The target is a UPAR/Ly6 domain-containing protein from vesper bats (Vespertilionidae), and the sequence used may be a single domain of it.

Target sequence: ALRCFKCDLLNATGVCEHGEGSCQAMGSQECFLRKVYEDDRFQYGYQGCRDLCISMFILKPNTLVTIECCHDVSFCNRL

The binder is a nanobody (VHH), starting from: EVQLVESGGGVVQPGGSLRLSCVASRIGYTIRLAAWYRQTPGNQRDWLATINREGQIQYADSVKGRFTVSRDNAKNTVYLQMNSLRPEDTALYYCRDMLDNYWGQGTLVTVSS

Co-folded model of the target and the binder:
Amino acid sequence: ALRCFKCDLLNATGVCEHGEGSCQAMGSQECFLRKVYEDDRFQYGYQGCRDLCISMFILKPNTLVTIECCHDVSFCNRL
Amino acid sequence: EVQLVESGGGVVQPGGSLRLSCVASRIGYTIRLAAWYRQTPGNQRDWLATINREGQIQYADSVKGRFTVSRDNAKNTVYLQMNSLRPEDTALYYCRDMLDNYWGQGTLVTVSS
Repeated sequence: ALRCFKCDLLNATGVCEHGEGSCQAMGSQECFLRKVYEDDRFQYGYQGCRDLCISMFILKPNTLVTIECCHDVSFCNRL
Repeated sequence: EVQLVESGGGVVQPGGSLRLSCVASRIGYTIRLAAWYRQTPGNQRDWLATINREGQIQYADSVKGRFTVSRDNAKNTVYLQMNSLRPEDTALYYCRDMLDNYWGQGTLVTVSS
């Protein structure tokens, strides 16, 4: 079974401030990591288990938002 | 500890084409969110294009239609095809992994008669 990191708020230093734990990916869920960068610096993120996860990025002049999905190994959604 | 290595730069006449390549120095390292930048003397680096592992791409307006970014995931190589080159494209071209913030040392492209 696939297990993932769970964190409702990762801070800029990579420490989980809220909702730390793990989740079991059920059915078609994958491990999920969303990261927000401002001015090339990581600001905050989220980890969990998600249905219909699609890896993607949004790039604006000062902001990068990434979503990474994985299912190859448990806890693949690490920073 | 990971070094990105660009290649394919050189001297080309206006209207010509070049293809740049970018690889990582470490075996097993995957370039996840690859970007190309260029820099002229006295200026900040300009973003040109970004491609992720899944093939999603964004281009800067200044190069859209003339430059094409691509990747070969089996070879862990990222490419920049530059067509219809102009003298103002003369610059040092850099490859970057935007997620782990690794940069290459750059490859020089000169467009001149």

The site lies mostly on the target's strands, which contribute L33, K35, Y37, M56, F57, L59, L64, T66 and E68, with D40, S55, R78 and L79 in loops. Numbering runs sequentially along each chain and follows no antibody scheme. All structures and outcomes here are computed, and none has been checked by experiment. Each design modifies the current lead, initially the starting nanobody, and is compared with it.

## Design 1: R96Y

R96Y, in CDR3, is predicted to weaken binding. The arginine forms a salt bridge with target D40, whereas the neutral tyrosine finds no lasting partner. New contacts from binder E54 to target S55 and binder L99 to target Y37 apparently do not compensate.

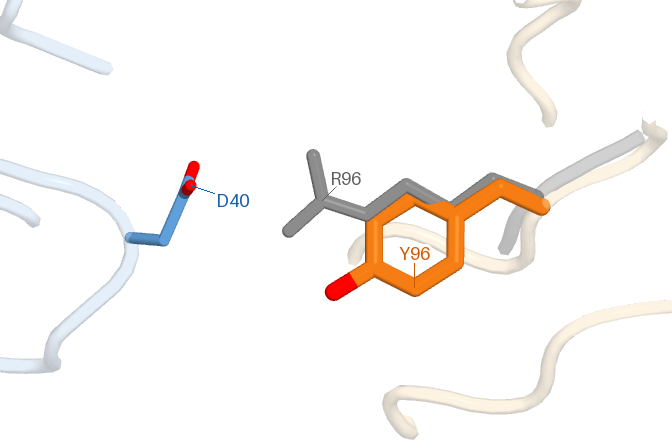
R96Y near target D40, with the old side chain gray, the new one orange and target residues blue. The close-ups each come from a single predicted structure, whose polar contacts are dashed; a bond that most other predictions lack is treated as absent in the text.

## Design 2: L33G

With L33G in CDR1, the nanobody is far less likely to bind, by the model. The leucine rests against target F57 and L64. Glycine has no side chain to fill that hydrophobic space, which may be why the complex cannot be placed with confidence.

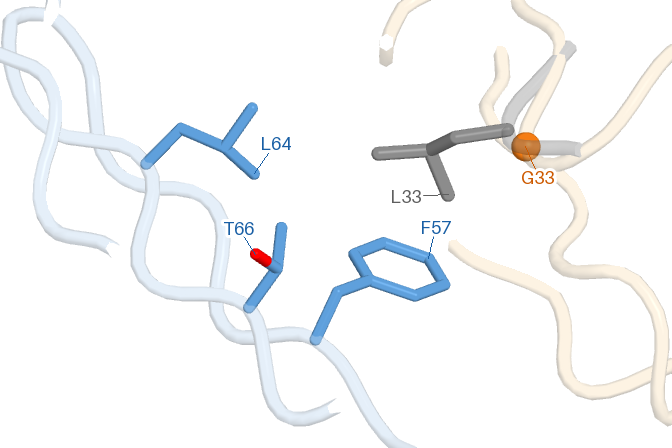
L33G laid onto the earlier pose, with target F57, L64 and T66.

## Design 3: Q58N

The CDR2 replacement Q58N scores below the current lead. Glutamine touches target F57 and L59 and hydrogen-bonds to the L59 backbone. Asparagine keeps only the F57 contact, suggesting that the same amide on a shorter side chain cannot reach far enough.

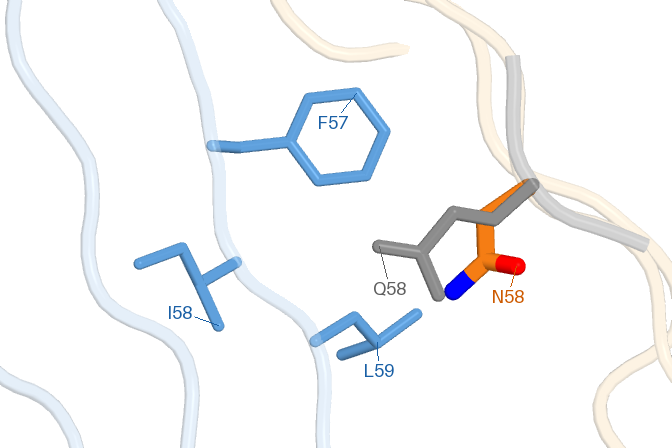
Q58N beside target F57, I58 and L59.

## Design 4: L99Y

L99Y, in CDR3, leaves predicted binding about the same. Leucine contacts only target T66, while tyrosine spreads over K35, T66 and E68 and gains a backbone hydrogen bond to target Y37. Binder Q58 loses its bond to the target L59 backbone, so gains and losses may cancel.

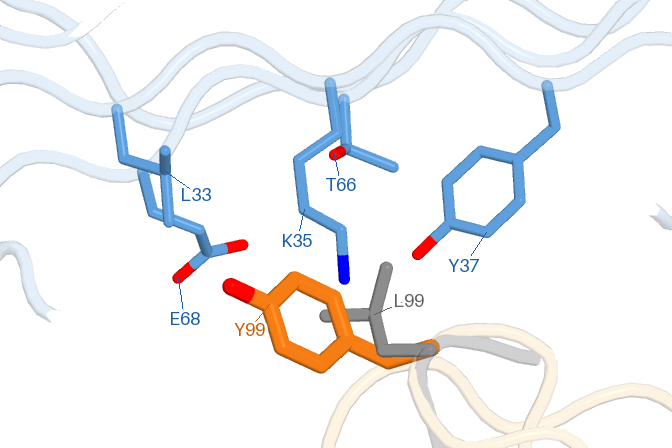
L99Y with target L33, K35, Y37, T66 and E68.

## Design 5: M98F

M98F, also in CDR3, is expected to hurt considerably. Methionine lies against target L59 and L64, but phenylalanine retains only L64. Both are hydrophobic, so shape is the likely difference: a flexible chain can adapt to two leucines where a rigid ring may not.

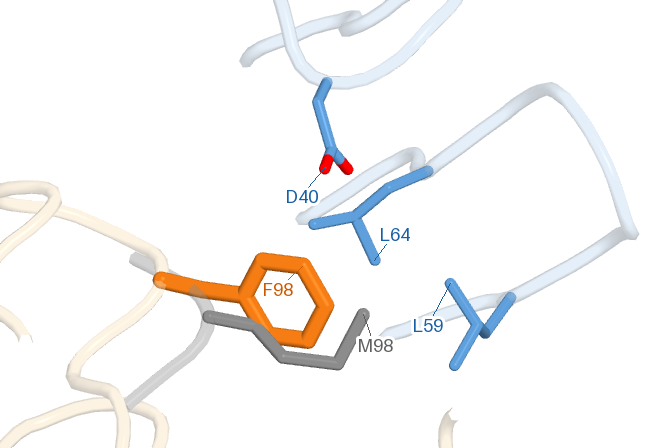
M98F near target D40, L59 and L64.

## Design 6: I57Q

The CDR2 variant I57Q scores level with the current lead. Isoleucine and glutamine both merely graze target F57, which probably explains why a change in polarity matters so little. The starting nanobody remains the lead.

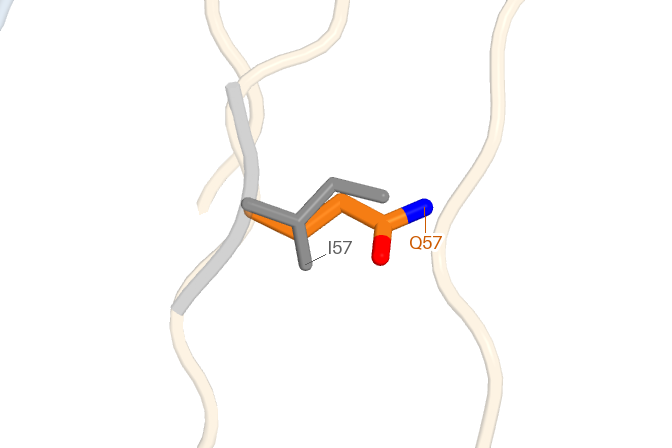
I57Q, with no target residue close enough to be drawn.

## Design 7: N52D

N52D, in CDR2, is predicted to weaken binding sharply. Asparagine sits against target F57, and with aspartate the model finds no reliable arrangement. The two are nearly the same size, so the likely cost is a negative charge shielded from water beside an aromatic ring.

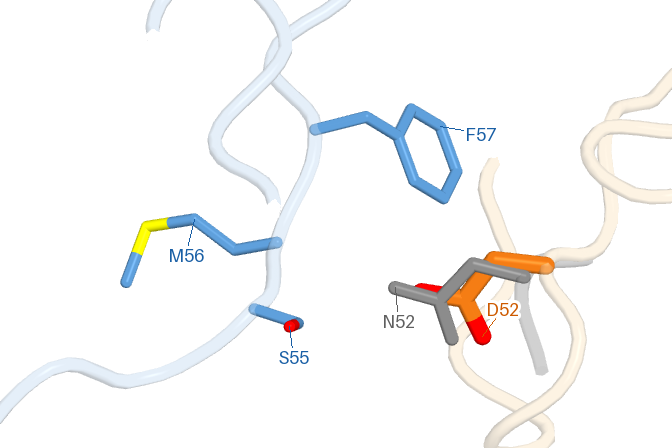
N52D beside target S55, M56 and F57.

## Design 8: R96S

The R96S nanobody is expected to be a weaker binder. Serine is short and uncharged, loses the salt bridge to target D40 and makes no persistent contact in its place. Like the tyrosine result, this suggests that the arginine's pairing matters.

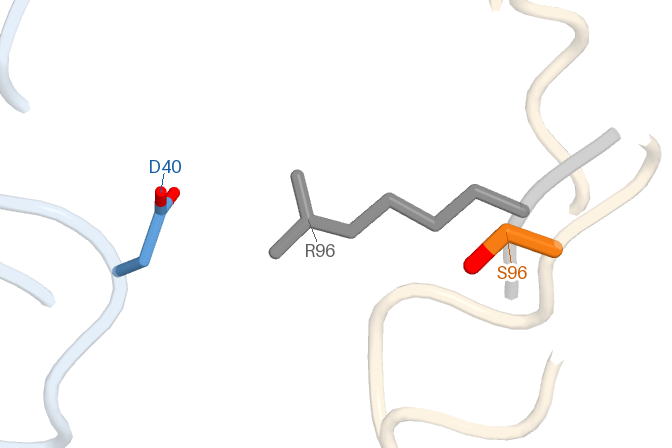
R96S near target D40.

## Design 9: L99I

L99I is predicted to strengthen binding. Isoleucine keeps leucine's contact with target T66, adds E68 and makes a backbone hydrogen bond to target Y37. Binder E54 also gains a hydrogen bond to target S55. Isoleucine branches next to the backbone and favors extended conformations, which may help align CDR3 with the target strand. This becomes the current lead.

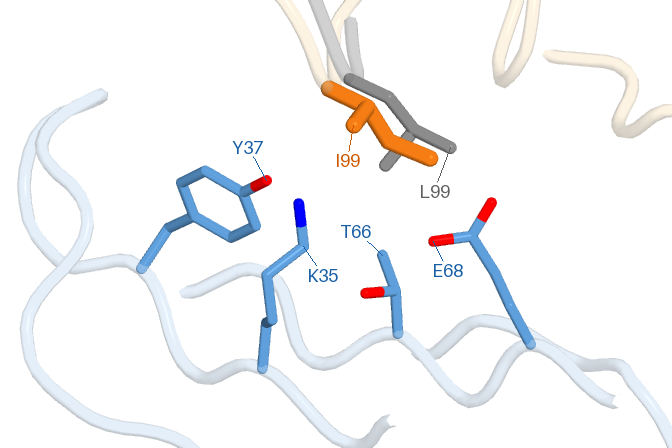
L99I with target K35, Y37, T66 and E68.

## Design 10: E54S

E54S, in CDR2, scores above the current lead and is carried forward with L99I. Glutamate leans on target S55 and hydrogen-bonds to it, while serine bonds to the S55 backbone. A small, neutral side chain may suit this loop better, perhaps because it pays less for shedding water.

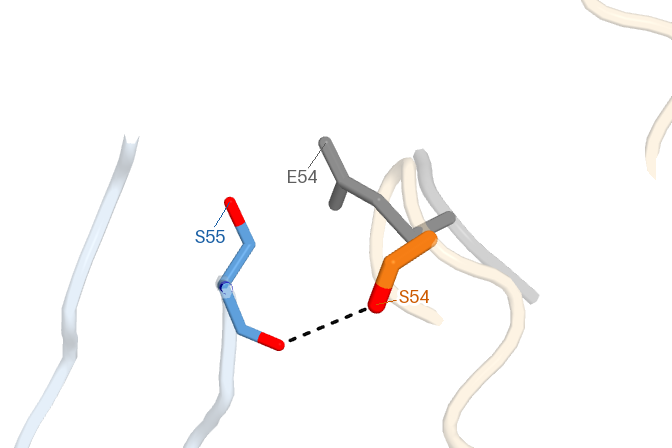
E54S beside target S55.

## Design 11: T30S/D100R

Together, T30S in CDR1 and D100R in CDR3 are expected to help, and both join the lead. Position 30 has no consistent target contact before or after. Position 100 goes from none to brushing target L79, and binder R32 is no longer close to the like-charged target R78. Relief of that repulsion may contribute, but neither replacement can be credited alone.

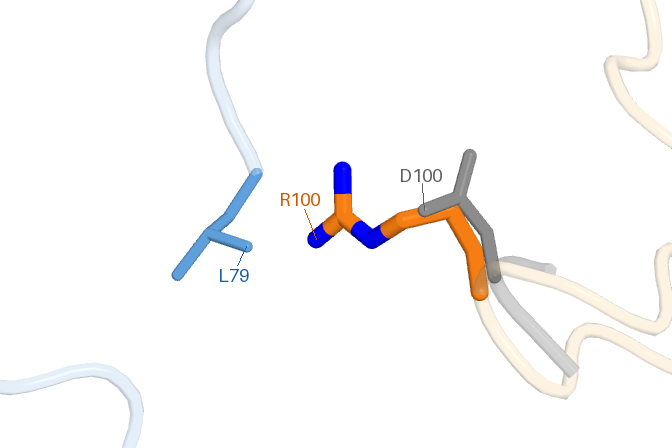
D100R near target L79.

## Design 12: L33A

L33A makes binding much less likely, by the model. As with glycine, no dependable complex emerges. A methyl group seems too small to stand in for leucine against target F57 and L64, pointing to a need for hydrophobic bulk.

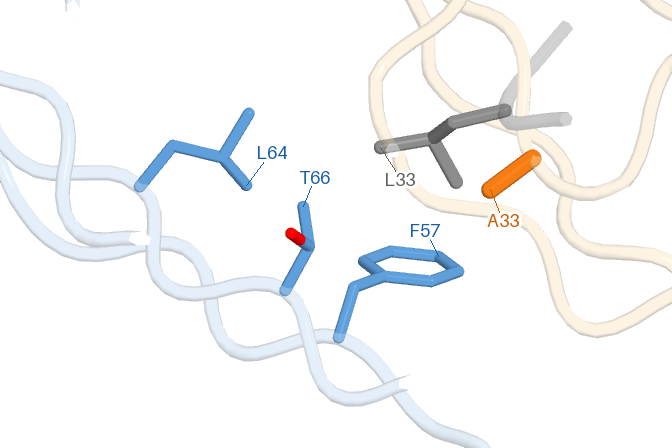
L33A with target F57, L64 and T66.

## Design 13: R96K

R96K scores far below the current lead. Lysine keeps the salt bridge to target D40, so charge alone does not explain the result. Binder Q58 loses its bond to the target L59 backbone, binder I99 trades its target T66 contact and Y37 hydrogen bond for simple packing against Y37, and binder R32 nears the positive target K35. Arginine's broad, flat end may hold a geometry that the wider interface needs.

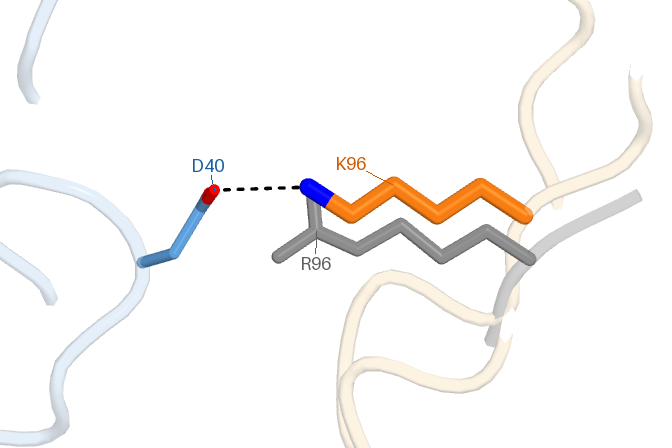
R96K near target D40.

## Design 14: I99L

Restoring leucine with I99L is expected to give a much weaker binder. The backbone bond to target Y37 and the contacts with T66 and E68 give way to packing against Y37 alone, and binder R32 again approaches target K35. Since the two residues are isomers, the branch position appears to matter.

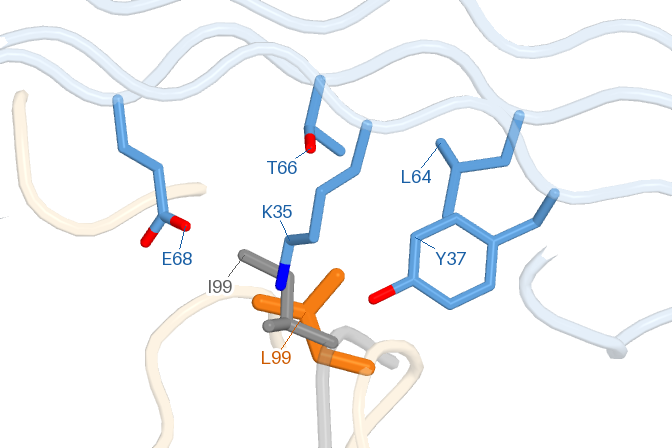
I99L with target K35, Y37, L64, T66 and E68.

## Design 15: N52W

N52W is expected to hurt badly. Tryptophan abandons asparagine's contact with target F57 for S55, M56 and E68. Binder W47 and M98 now touch F57, and binder I99 gains a backbone bond to target K35. However, binder L33 loses target L64, and binder Q56 loses target M56 and its bond to the F57 backbone. The large ring seems to force a poorer fit.

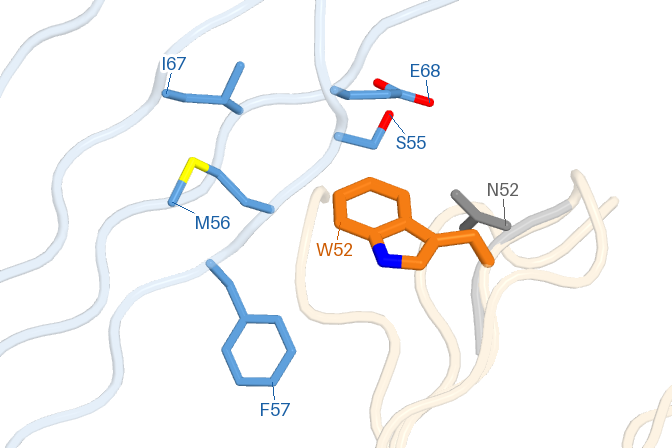
N52W with the old binder laid onto the new pose, near target S55, M56, F57 and E68.

## Design 16: Q58E/I99S

The pair Q58E/I99S is predicted to weaken binding. Glutamate still touches target F57 but lacks glutamine's hydrogen-bond donor and loses the bond to the L59 backbone. Serine gives up isoleucine's packing with target T66 and E68, keeps the backbone bond to Y37 and adds hydrogen bonds to K35 and E68. Binder Q56 also loses target M56, and binder R32 nears target K35. The cost cannot be assigned to either replacement.

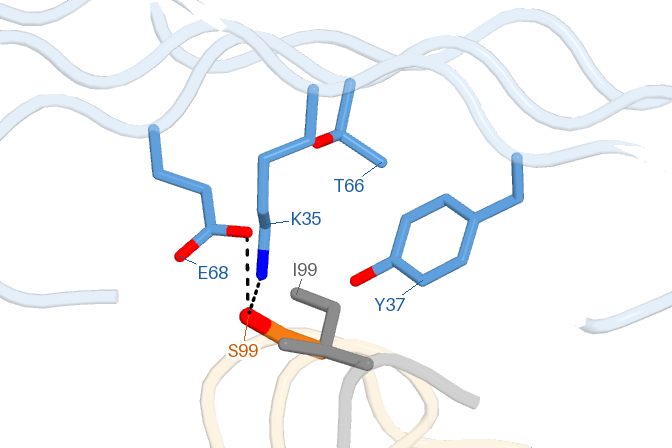
I99S with target K35, Y37, T66 and E68.

## Design 17: M98F/I99L

M98F/I99L scores far below the current lead. Methionine's contacts with target L59 and L64 and isoleucine's with Y37, T66 and E68 have no clear successors, as the model cannot settle on a complex. Each replacement is also unfavorable alone, and combining them brings no rescue.

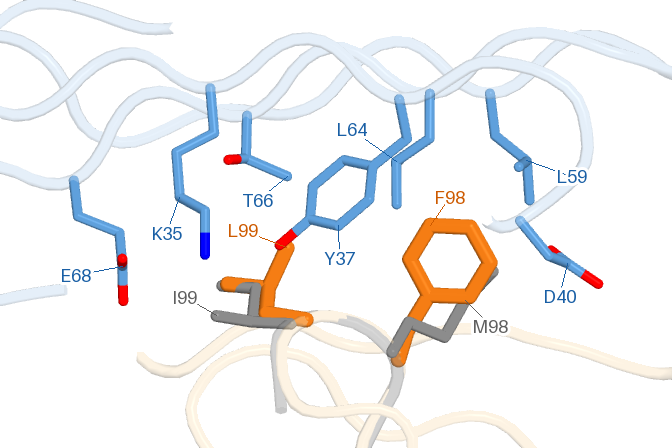
M98F/I99L laid onto the earlier pose, with target residues including Y37, L59, L64, T66 and E68.

## Design 18: T50R

With T50R in CDR2, predicted binding is much weaker. Threonine contacts target F57, and arginine keeps that while adding L64 and a salt bridge to D40. Binder R32, L33 and Y37 gain contacts with target E68, T66 and D40, respectively. Yet binder L33 loses target L64, and binder W47 and Q58 lose their links to target L59. The long, charged side chain probably crowds the hydrophobic center.

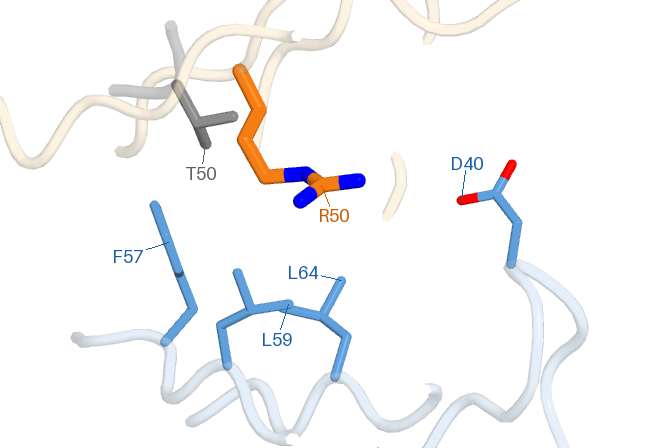
T50R with target D40, F57, L59 and L64.

## The resulting nanobody

The best design overall is design 11, which carries T30S/E54S/L99I/D100R. It is expected to be a much stronger binder than the start, and its interface is predicted with confidence.

Final sequence: EVQLVESGGGVVQPGGSLRLSCVASRIGYSIRLAAWYRQTPGNQRDWLATINRSGQIQYADSVKGRFTVSRDNAKNTVYLQMNSLRPEDTALYYCRDMIRNYWGQGTLVTVSS

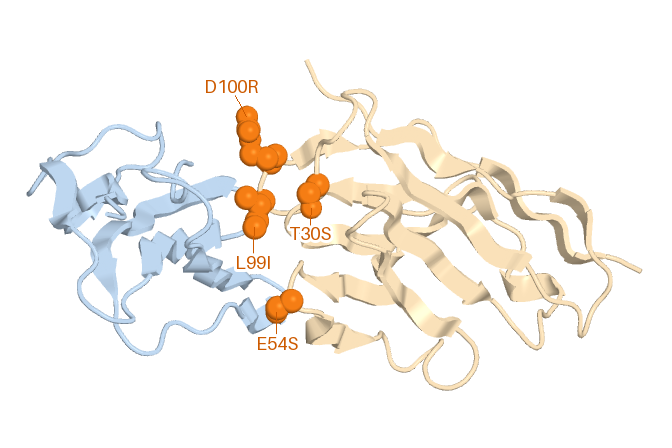
The final complex, with the target pale blue, the binder pale orange and side chains that differ from the start as orange spheres.

## What the target wants

The predictions favor a close fit over the target's hydrophobic F57, L59 and L64. On the binder, that means leucine's bulk at 33, a flexible methionine at 98, and compact, neutral T50 and N52, with framework W47 against target L59. Binder Q56 and Q58 hydrogen-bond to the backbone of target F57 and L59, and glutamine's reach is preferred at 58.

Around this center, the model favors isoleucine at 99 beside target Y37, T66 and E68, serine at 54, and specifically arginine at 96 for target D40. Binder R32 and R53 pair with target E68, and R32 also bonds to the target R78 backbone, though neither position is varied here. S30 and R100 are supported only as a pair, and position 57 tolerates glutamine.

The predictions argue against shrinking binder 33 or 58, an aromatic ring at 98, a negative charge or large ring at 52, arginine at 50 and even lysine at 96. Added contacts are not expected to help when they displace those already covering the target's hydrophobic center.